Side-chain changes in a minibinder against a bacterial DUF6998 domain-containing protein

The target, a bacterial DUF6998 domain-containing protein: MNKERFPQLLQAIYGAVDELEKMFPGRHFTPDGHMIGSLGEALAAHHYKIELSTASAYCHDGSCNGRQVQIKATQGTKVALSSEPEHLLVLQLNRDGGFVEHYNGPGALVWQLVAHKPRPKNGQYQISLSQLQKLMATVPQDERLPKRDV

The starting design, a 93-residue minibinder: GEEEEEEEELEEDAEELERLIEKFAKLLKKGKDLKKLRKLAYKITALMVMAMDKIEQSGDDDDEELRKILRKLRKLERKLRRLIRKLEEREKQ

Predicted complex (target, then binder):
């Protein structure tokens, strides 16, 4: 990843979004979930030594030290989870190319928040970043993916 | 959010949490299986987070009952983690 160019590209994208929103007041032109998801995967691969699966509709998971990792990214306050992952990494993305890590730990721990609930109609359980941070505080350091010095 | 999502969060009221604490205390006394004990630890931790969320959303007298339950869950979680550490050390030998 080019550390200098990556933030410049995001600033250009959101600069264009801002101009469109001025041109058409009341309309939103922010990137959709596919773009946000891909940005999250790219940042995760760079910062956590995750070997990403092929970029296909069938697989969004990567692996690190033999663990299967599911990567969730958002610019909001919630993420969606449809099944129990082995390891979960949740990043809140900034417009400037940075991010905040809200969860890095066992998927089974997070799954306990929703496992007793009836499955939602769309199959997606909503989990707040606030809940994830509270759970994250209980995750031992050796159960977290190491972050690279980049 | 729909009313259904808020009702699901309310399933873990103080009375139900007290019942779960008693159930988990019994399982702790019987448990010698590390896999089951680790899963129990995750359940207790998730309940602690749910209780903390309800305390933050409430902000009134209901907080006292939930705070008492949260303290009980924390005590149980500490006992459970000590037992897990003991059993893990025995497996290394």
């Amino acid at each position: 990843m080019n550390k200098e160019r990556f933030p410049q590209l995001l600033q250009a994208i959101y600069g264009a979004v801002d101009e469109l929103e001025k041109m058409f007041p009341g309309r939103h032109f922010t990137p959709d979930g596919h773009m946000i998801g891909s940005l999250g995967e790219a940042l995760a691969a760079h910062h956590y030594k995750i070997e990403l699966s092929t970029a296909s509709a069938y697989c969004h998971d990567g692996s690190c030290n033999g663990r299967q990792v599911q990567i969730k990214a958002t610019q909001g306050t919630k993420v969606a989870l449809s099944s129990e992952p082995e390891h979960l990494l949740v990043l809140q993305l900034n417009r400037d190319g940075g991010f905040v890590e809200h969860y890095n730990g066992p998927g089974a721990l997070v799954w306990q928040l929703v496992a007793h609930k009836p499955r939602p109609k769309n199959g997606q359980y909503q989990i707040s970043l606030s809940q994830l941070q509270k759970l994250m505080a209980t995750v031992p350091q050796d159960e977290r993916l190491p972050k690279r010095d980049v | 959010g729909e009313e259904e999502e808020e009702e699901e969060e309310l399933e873990e009221d103080a009375e139900e949490l007290e019942r779960l604490i008693e159930k988990f205390a019994k399982l702790l006394k019987k448990g010698k299986d590390l896999k089951k004990l680790r899963k129990l630890a995750y359940k207790i931790t998730a309940l602690m987070v749910m209780a903390m969320d309800k305390i933050e959303q409430s902000g009134d007298d209901d907080d006292e009952e939930l705070r008492k339950i949260l303290r009980k869950l924390r005590k149980l979680e500490r006992k459970l983690r000590r037992l897990i550490r003991k059993l893990e050390e025995r497996e290394k030998q």

The site is a mostly helical surface where the target's L109, L113 and L135 lie among polar residues. The binder meets it with helix 2. Binder Y42 rests on target P106, A108 and L109, binder T45 on target L109 and T138, and binder A46 on target Q112. Binder V49 and M50 reach target L135 and L113, respectively, while binder M52, D53 and E56 gather around target K134.

All structures and binding outcomes here are a computer model's predictions, not measurements. Each candidate alters the working design, the best binder so far, and is compared with it.

The first candidate, E9I+M50K+D53S, comes out far behind in the prediction. It has no reliable placement on the target. Binder M50 lies against target L113, where lysine would bring a charge to a nonpolar contact. Binder D53 hydrogen-bonds to target Q131 and forms a salt bridge with target K134, which serine cannot fully reproduce. Binder E9, in helix 1, has no lasting contact, but none of the changes is tested separately.

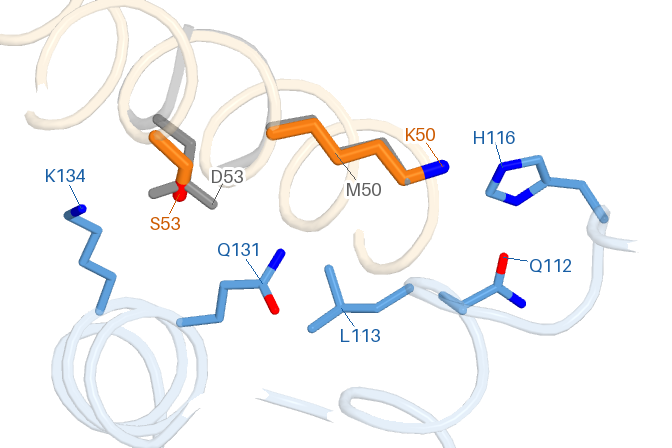
M50K and D53S near target L113, Q131 and K134, with old side chains gray, new ones orange and target residues blue. Throughout, dashed lines are the polar contacts of just the one model drawn; the description keeps to bonds found in a majority of the models.

Y42W+D53N+E56Q is predicted to destabilize the complex greatly. The binding geometry becomes uncertain. Tryptophan asks for more room against target P106, A108 and L109, while the amides remove the negative charges that pair with target K134. Either effect could contribute.

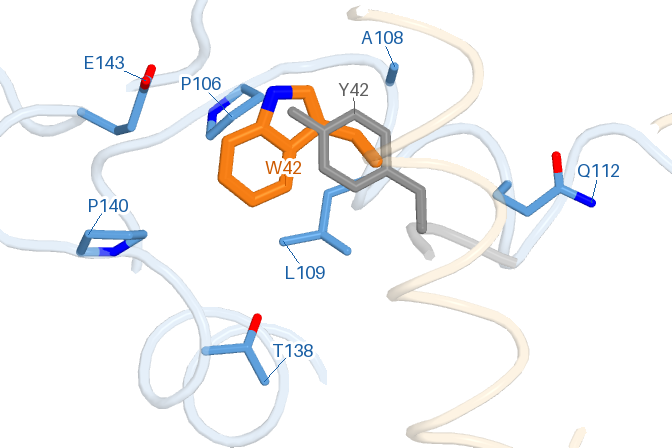
Y42W beside target P106, A108 and L109.

With A46G, the candidate falls far behind in the prediction. Alanine's methyl group touches target Q112, and without it the model finds no convincing arrangement. Glycine also favors helices less, so the cost may combine lost packing with a looser helix 2.

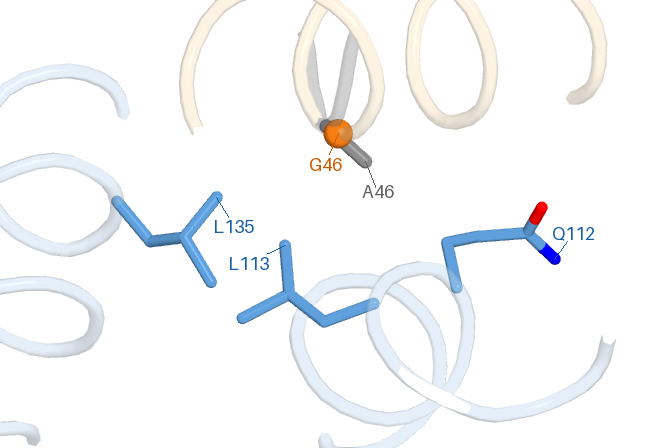
A46G with target Q112, L113 and L135.

E56L is predicted to destabilize the complex. The binder's glutamate forms a salt bridge with target K134, whereas leucine only grazes that lysine. The binder stays docked, which suggests that the charge pair helps without being indispensable.

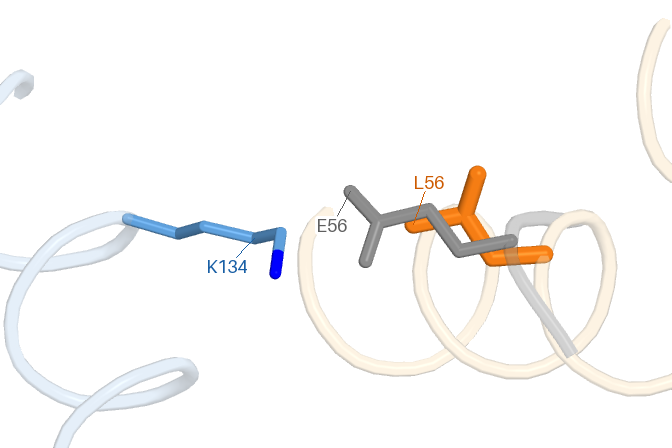
E56L next to target K134.

The prediction puts K39H+Y42Q+M52W far behind. No dependable bound structure emerges. In the working design, binder K39 only brushes target Q112, binder Y42 covers the patch around target L109, and binder M52 leans on target K134. Losing the ring at 42 and adding bulk at 52 are both plausible causes.

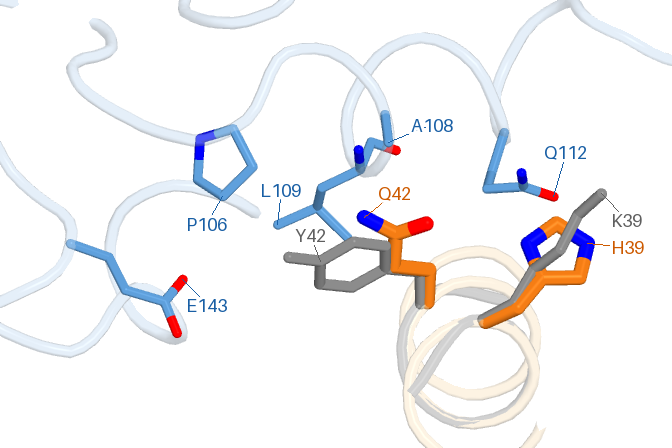
Y42Q and K39H, overlaid on the earlier pose, near target P106, L109 and Q112.

For V49I, the prediction is a large destabilization of the complex. Binder V49 nestles among target Q131, K134 and L135, and the isoleucine version cannot be placed with confidence. Isoleucine is similarly nonpolar and branched but one carbon larger, so this space probably has little room to spare.

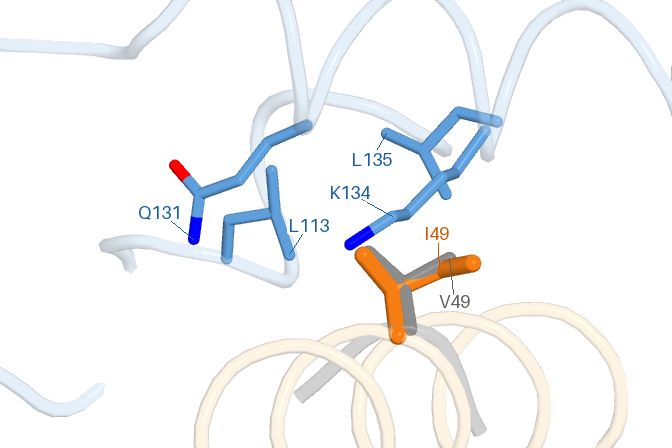
V49I among target L113, Q131, K134 and L135.

Y42F+D53T+L70M comes out far behind in the prediction. Its contacts are unresolved. Phenylalanine keeps the ring used against target P106, A108 and L109 but drops the hydroxyl, and threonine gives up the charge facing target K134. Binder L70, in helix 3, makes no regular target contact, though it might affect the binder's own packing. The loss cannot be assigned to any one change.

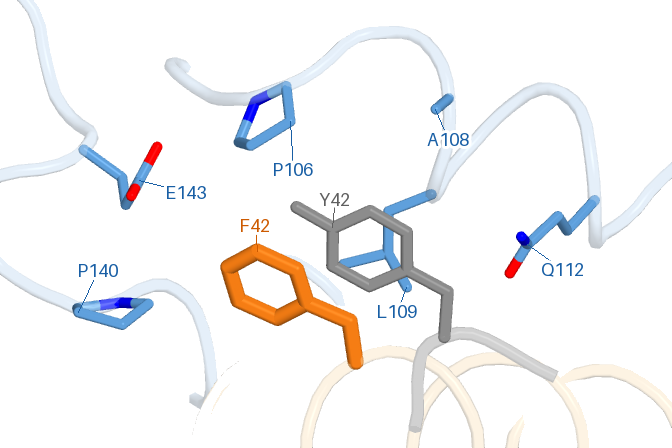
Y42F beside target P106, A108, L109 and E143.

Y42T+A46L+E56K is predicted to destabilize the complex severely. The model settles on no clear binding mode. The changes shrink the side chain over target L109, enlarge the one against target Q112, and replace the acidic partner of target K134 with another lysine. Poor fit and charge repulsion may both be involved.

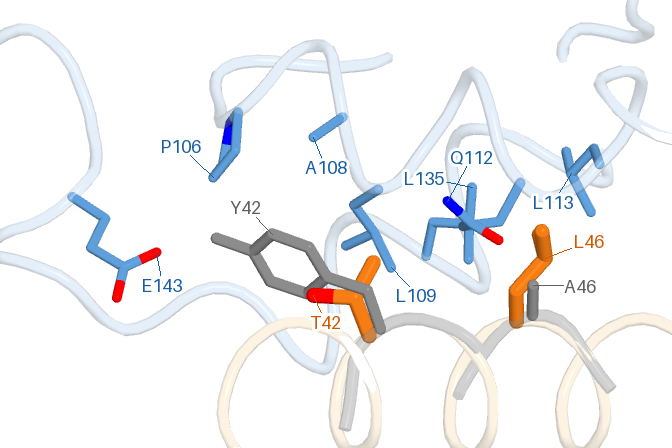
Y42T and A46L, overlaid on the earlier pose, near target L109, Q112 and L113.

E8V comes out about level in the prediction. Neither glutamate nor valine at this helix 1 position keeps in touch with the target, which probably explains the indifference. The change is not kept.

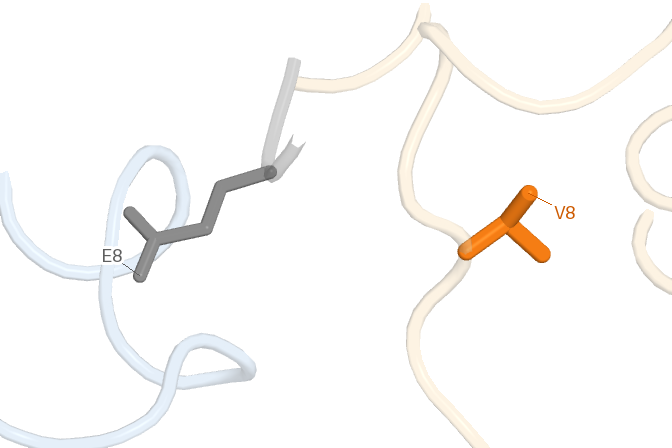
E8V, with the old binder overlaid on the new pose and no target residue close enough to draw.

E9D+A46F+D53Y lands far behind in the prediction. Its position on the target is uncertain. Binder E9 is outside the interface, but the other changes put large rings where alanine meets target Q112 and aspartate meets target Q131 and K134. Crowding is a reasonable guess.

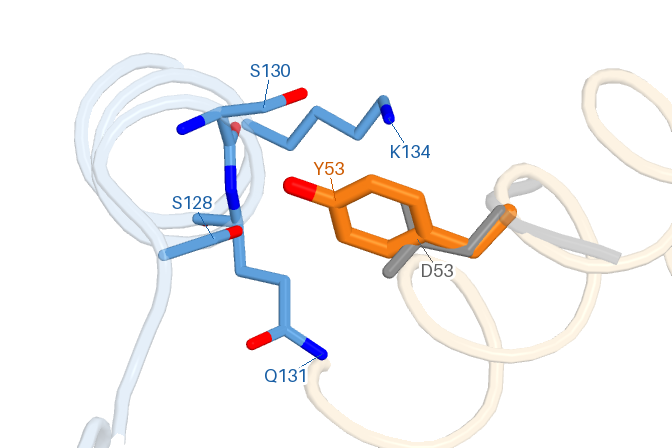
D53Y, overlaid on the earlier pose, with target S128, S130, Q131 and K134.

Y42L alone is predicted to destabilize the complex greatly. Tyrosine's packing against target P106, A108 and L109 gives way to an ill-defined complex. Nonpolar character is apparently not enough, perhaps because branched leucine cannot cover this patch as a flat ring does.

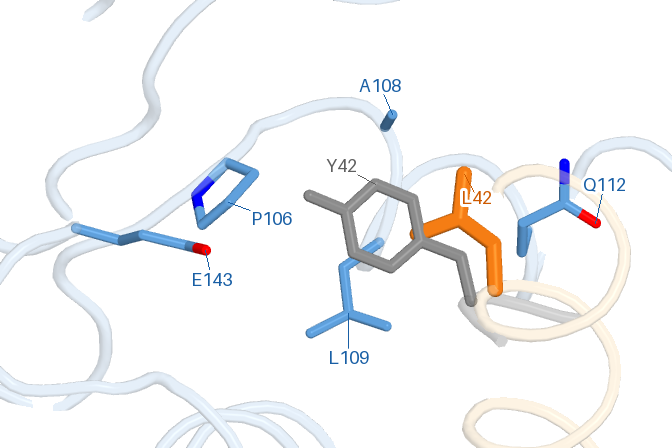
Y42L with target P106, A108 and L109.

Y42Q, now on its own, finishes far behind in the prediction. Glutamine can form hydrogen bonds but offers no aromatic face to target P106, A108 and L109, and no trustworthy placement results. Together with Y42L, this points to a need for tyrosine's shape.

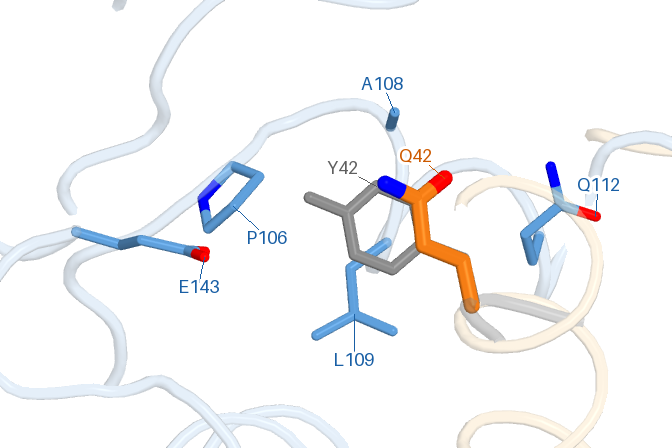
Y42Q, overlaid on the earlier pose, near target P106, A108 and L109.

E8A leaves the predicted stability essentially unchanged. Alanine, like glutamate and valine, makes no persistent target contact from this position. The starting sequence remains the working design.

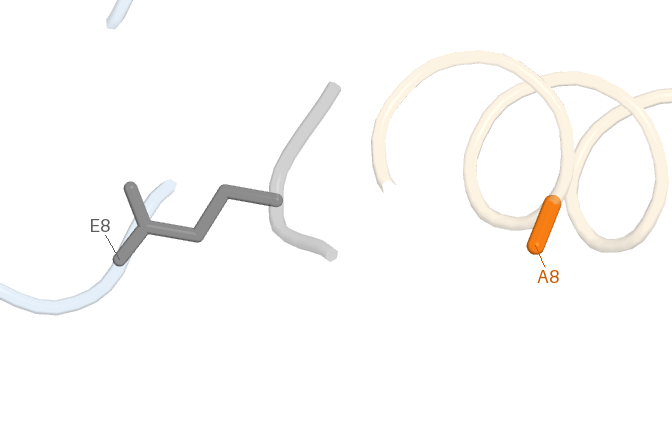
E8A, with the old binder overlaid on the new pose and no target residue within drawing range.

E88Y is predicted to stabilize the complex. The glutamate, in binder helix 3, has no regular partner on the target, but tyrosine settles against target P140. Aromatic rings often pack well on proline. Salt bridges also appear from binder R38 to target E143 and from binder K92 to target D142, although binder E91 comes near the like charge of target E143. The gain seems to come from extending the interface, and this candidate becomes the working design.

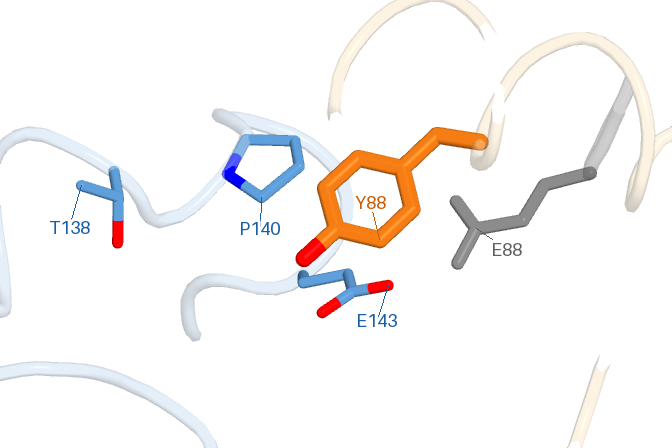
E88Y near target T138, P140 and E143, with the old binder overlaid on the new pose.

Added to that design, A46Q+D53A+E56D comes out far behind in the prediction. The docking is no longer well defined. Glutamine needs more space than alanine beside target Q112, an alanine side chain at binder position 53 cannot hydrogen-bond to target Q131, and aspartate shortens the reach toward target K134. Their separate costs are unknown.

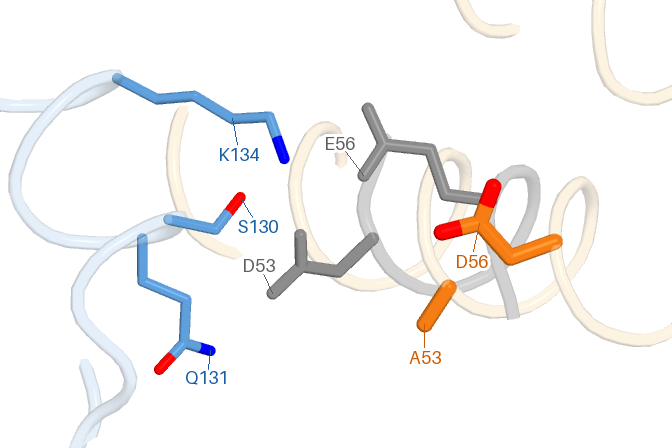
D53A and E56D, overlaid on the earlier pose, with target S130, Q131 and K134.

R38Q+Y42F+R81Y is predicted to destabilize the complex sharply. Its new contacts cannot be read reliably. Glutamine removes the charge paired with target E143, phenylalanine lacks the hydroxyl of binder Y42, and a ring replaces the arginine lying on target A137. Both candidates containing Y42F fare badly, which hints at a role for the hydroxyl without isolating it.

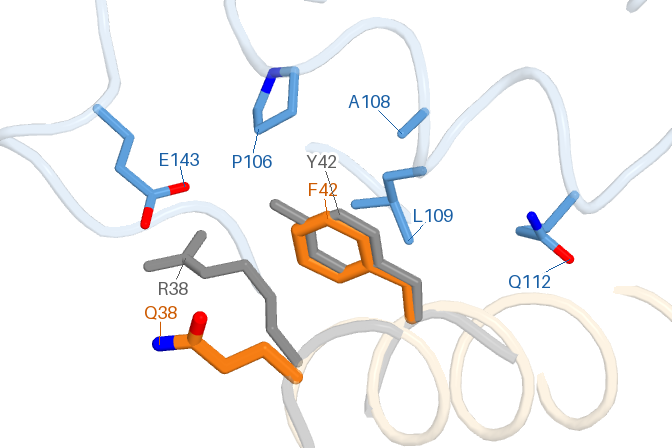
Y42F and R38Q near target P106, L109 and E143.

With E77H, the design drops far behind in the prediction. Neither residue at this helix 3 position holds a target contact, yet the salt bridge from binder K92 to target D142 disappears, as does the approach of binder E91 to target E143. The end of the helix may shift, but the contacts do not explain so large a loss.

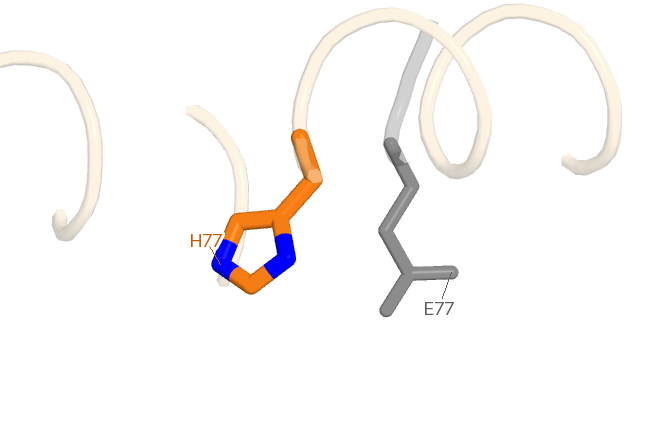
E77H, with the old binder overlaid on the new pose and no target residue near enough to show.

M50I+D53T+K92R comes out ahead in the prediction. Binder M50 lies against target H116 in the working design, whereas isoleucine meets target L113, which binder A46 and V49 now touch as well. Binder T53 loses the salt bridge to target K134 but preserves the hydrogen bond and packing with target Q131. Binder R92 maintains the pairing with target D142. Closer nonpolar packing around target L113 may account for the gain, though no single change can be credited. D53T, earlier part of a losing candidate, is evidently tolerated in this setting. All three changes are kept.

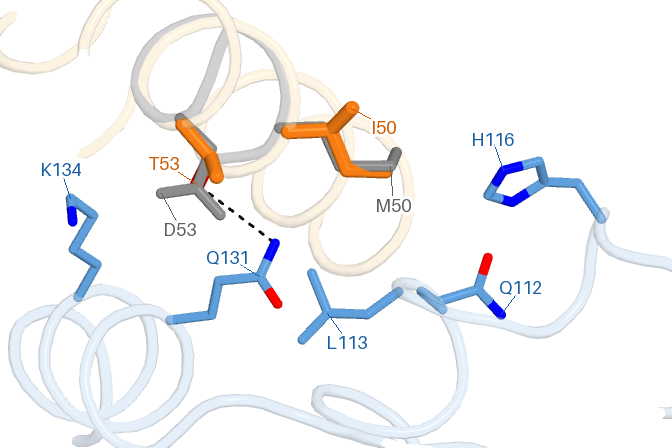
D53T and M50I with target L113, H116, Q131 and K134.

The best design overall is E88Y+M50I+D53T+K92R, which comes out far ahead of the start in the prediction and has a confidently modelled interface.

Its sequence: GEEEEEEEELEEDAEELERLIEKFAKLLKKGKDLKKLRKLAYKITALMVIAMTKIEQSGDDDDEELRKILRKLRKLERKLRRLIRKLYERERQ

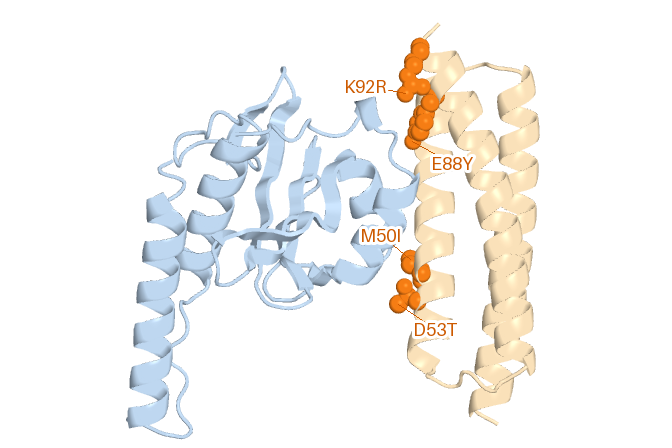
The final complex, with the target pale blue, the binder pale orange and side chains that differ from the start as orange spheres.

For this target, the predictions favor a closely fitted helix 2. They call for tyrosine at binder position 42 over target P106, A108 and L109, with binder T45 alongside, and for small A46 and V49 with nonpolar I50 around target L113. At the polar edge, the favored designs have a short side chain at binder position 53 that hydrogen-bonds to target Q131, and glutamate at 56 for target K134. They extend the interface with an aromatic ring at binder position 88 against target P140, and with positive charges at binder positions 38 and 92 facing target E143 and D142.

The predictions disfavor leucine or glutamine at binder position 42, glycine at 46, isoleucine at 49, leucine at 56 and, for unclear reasons, histidine at 77. Larger residues at 46 also look risky, although they appear only alongside other changes.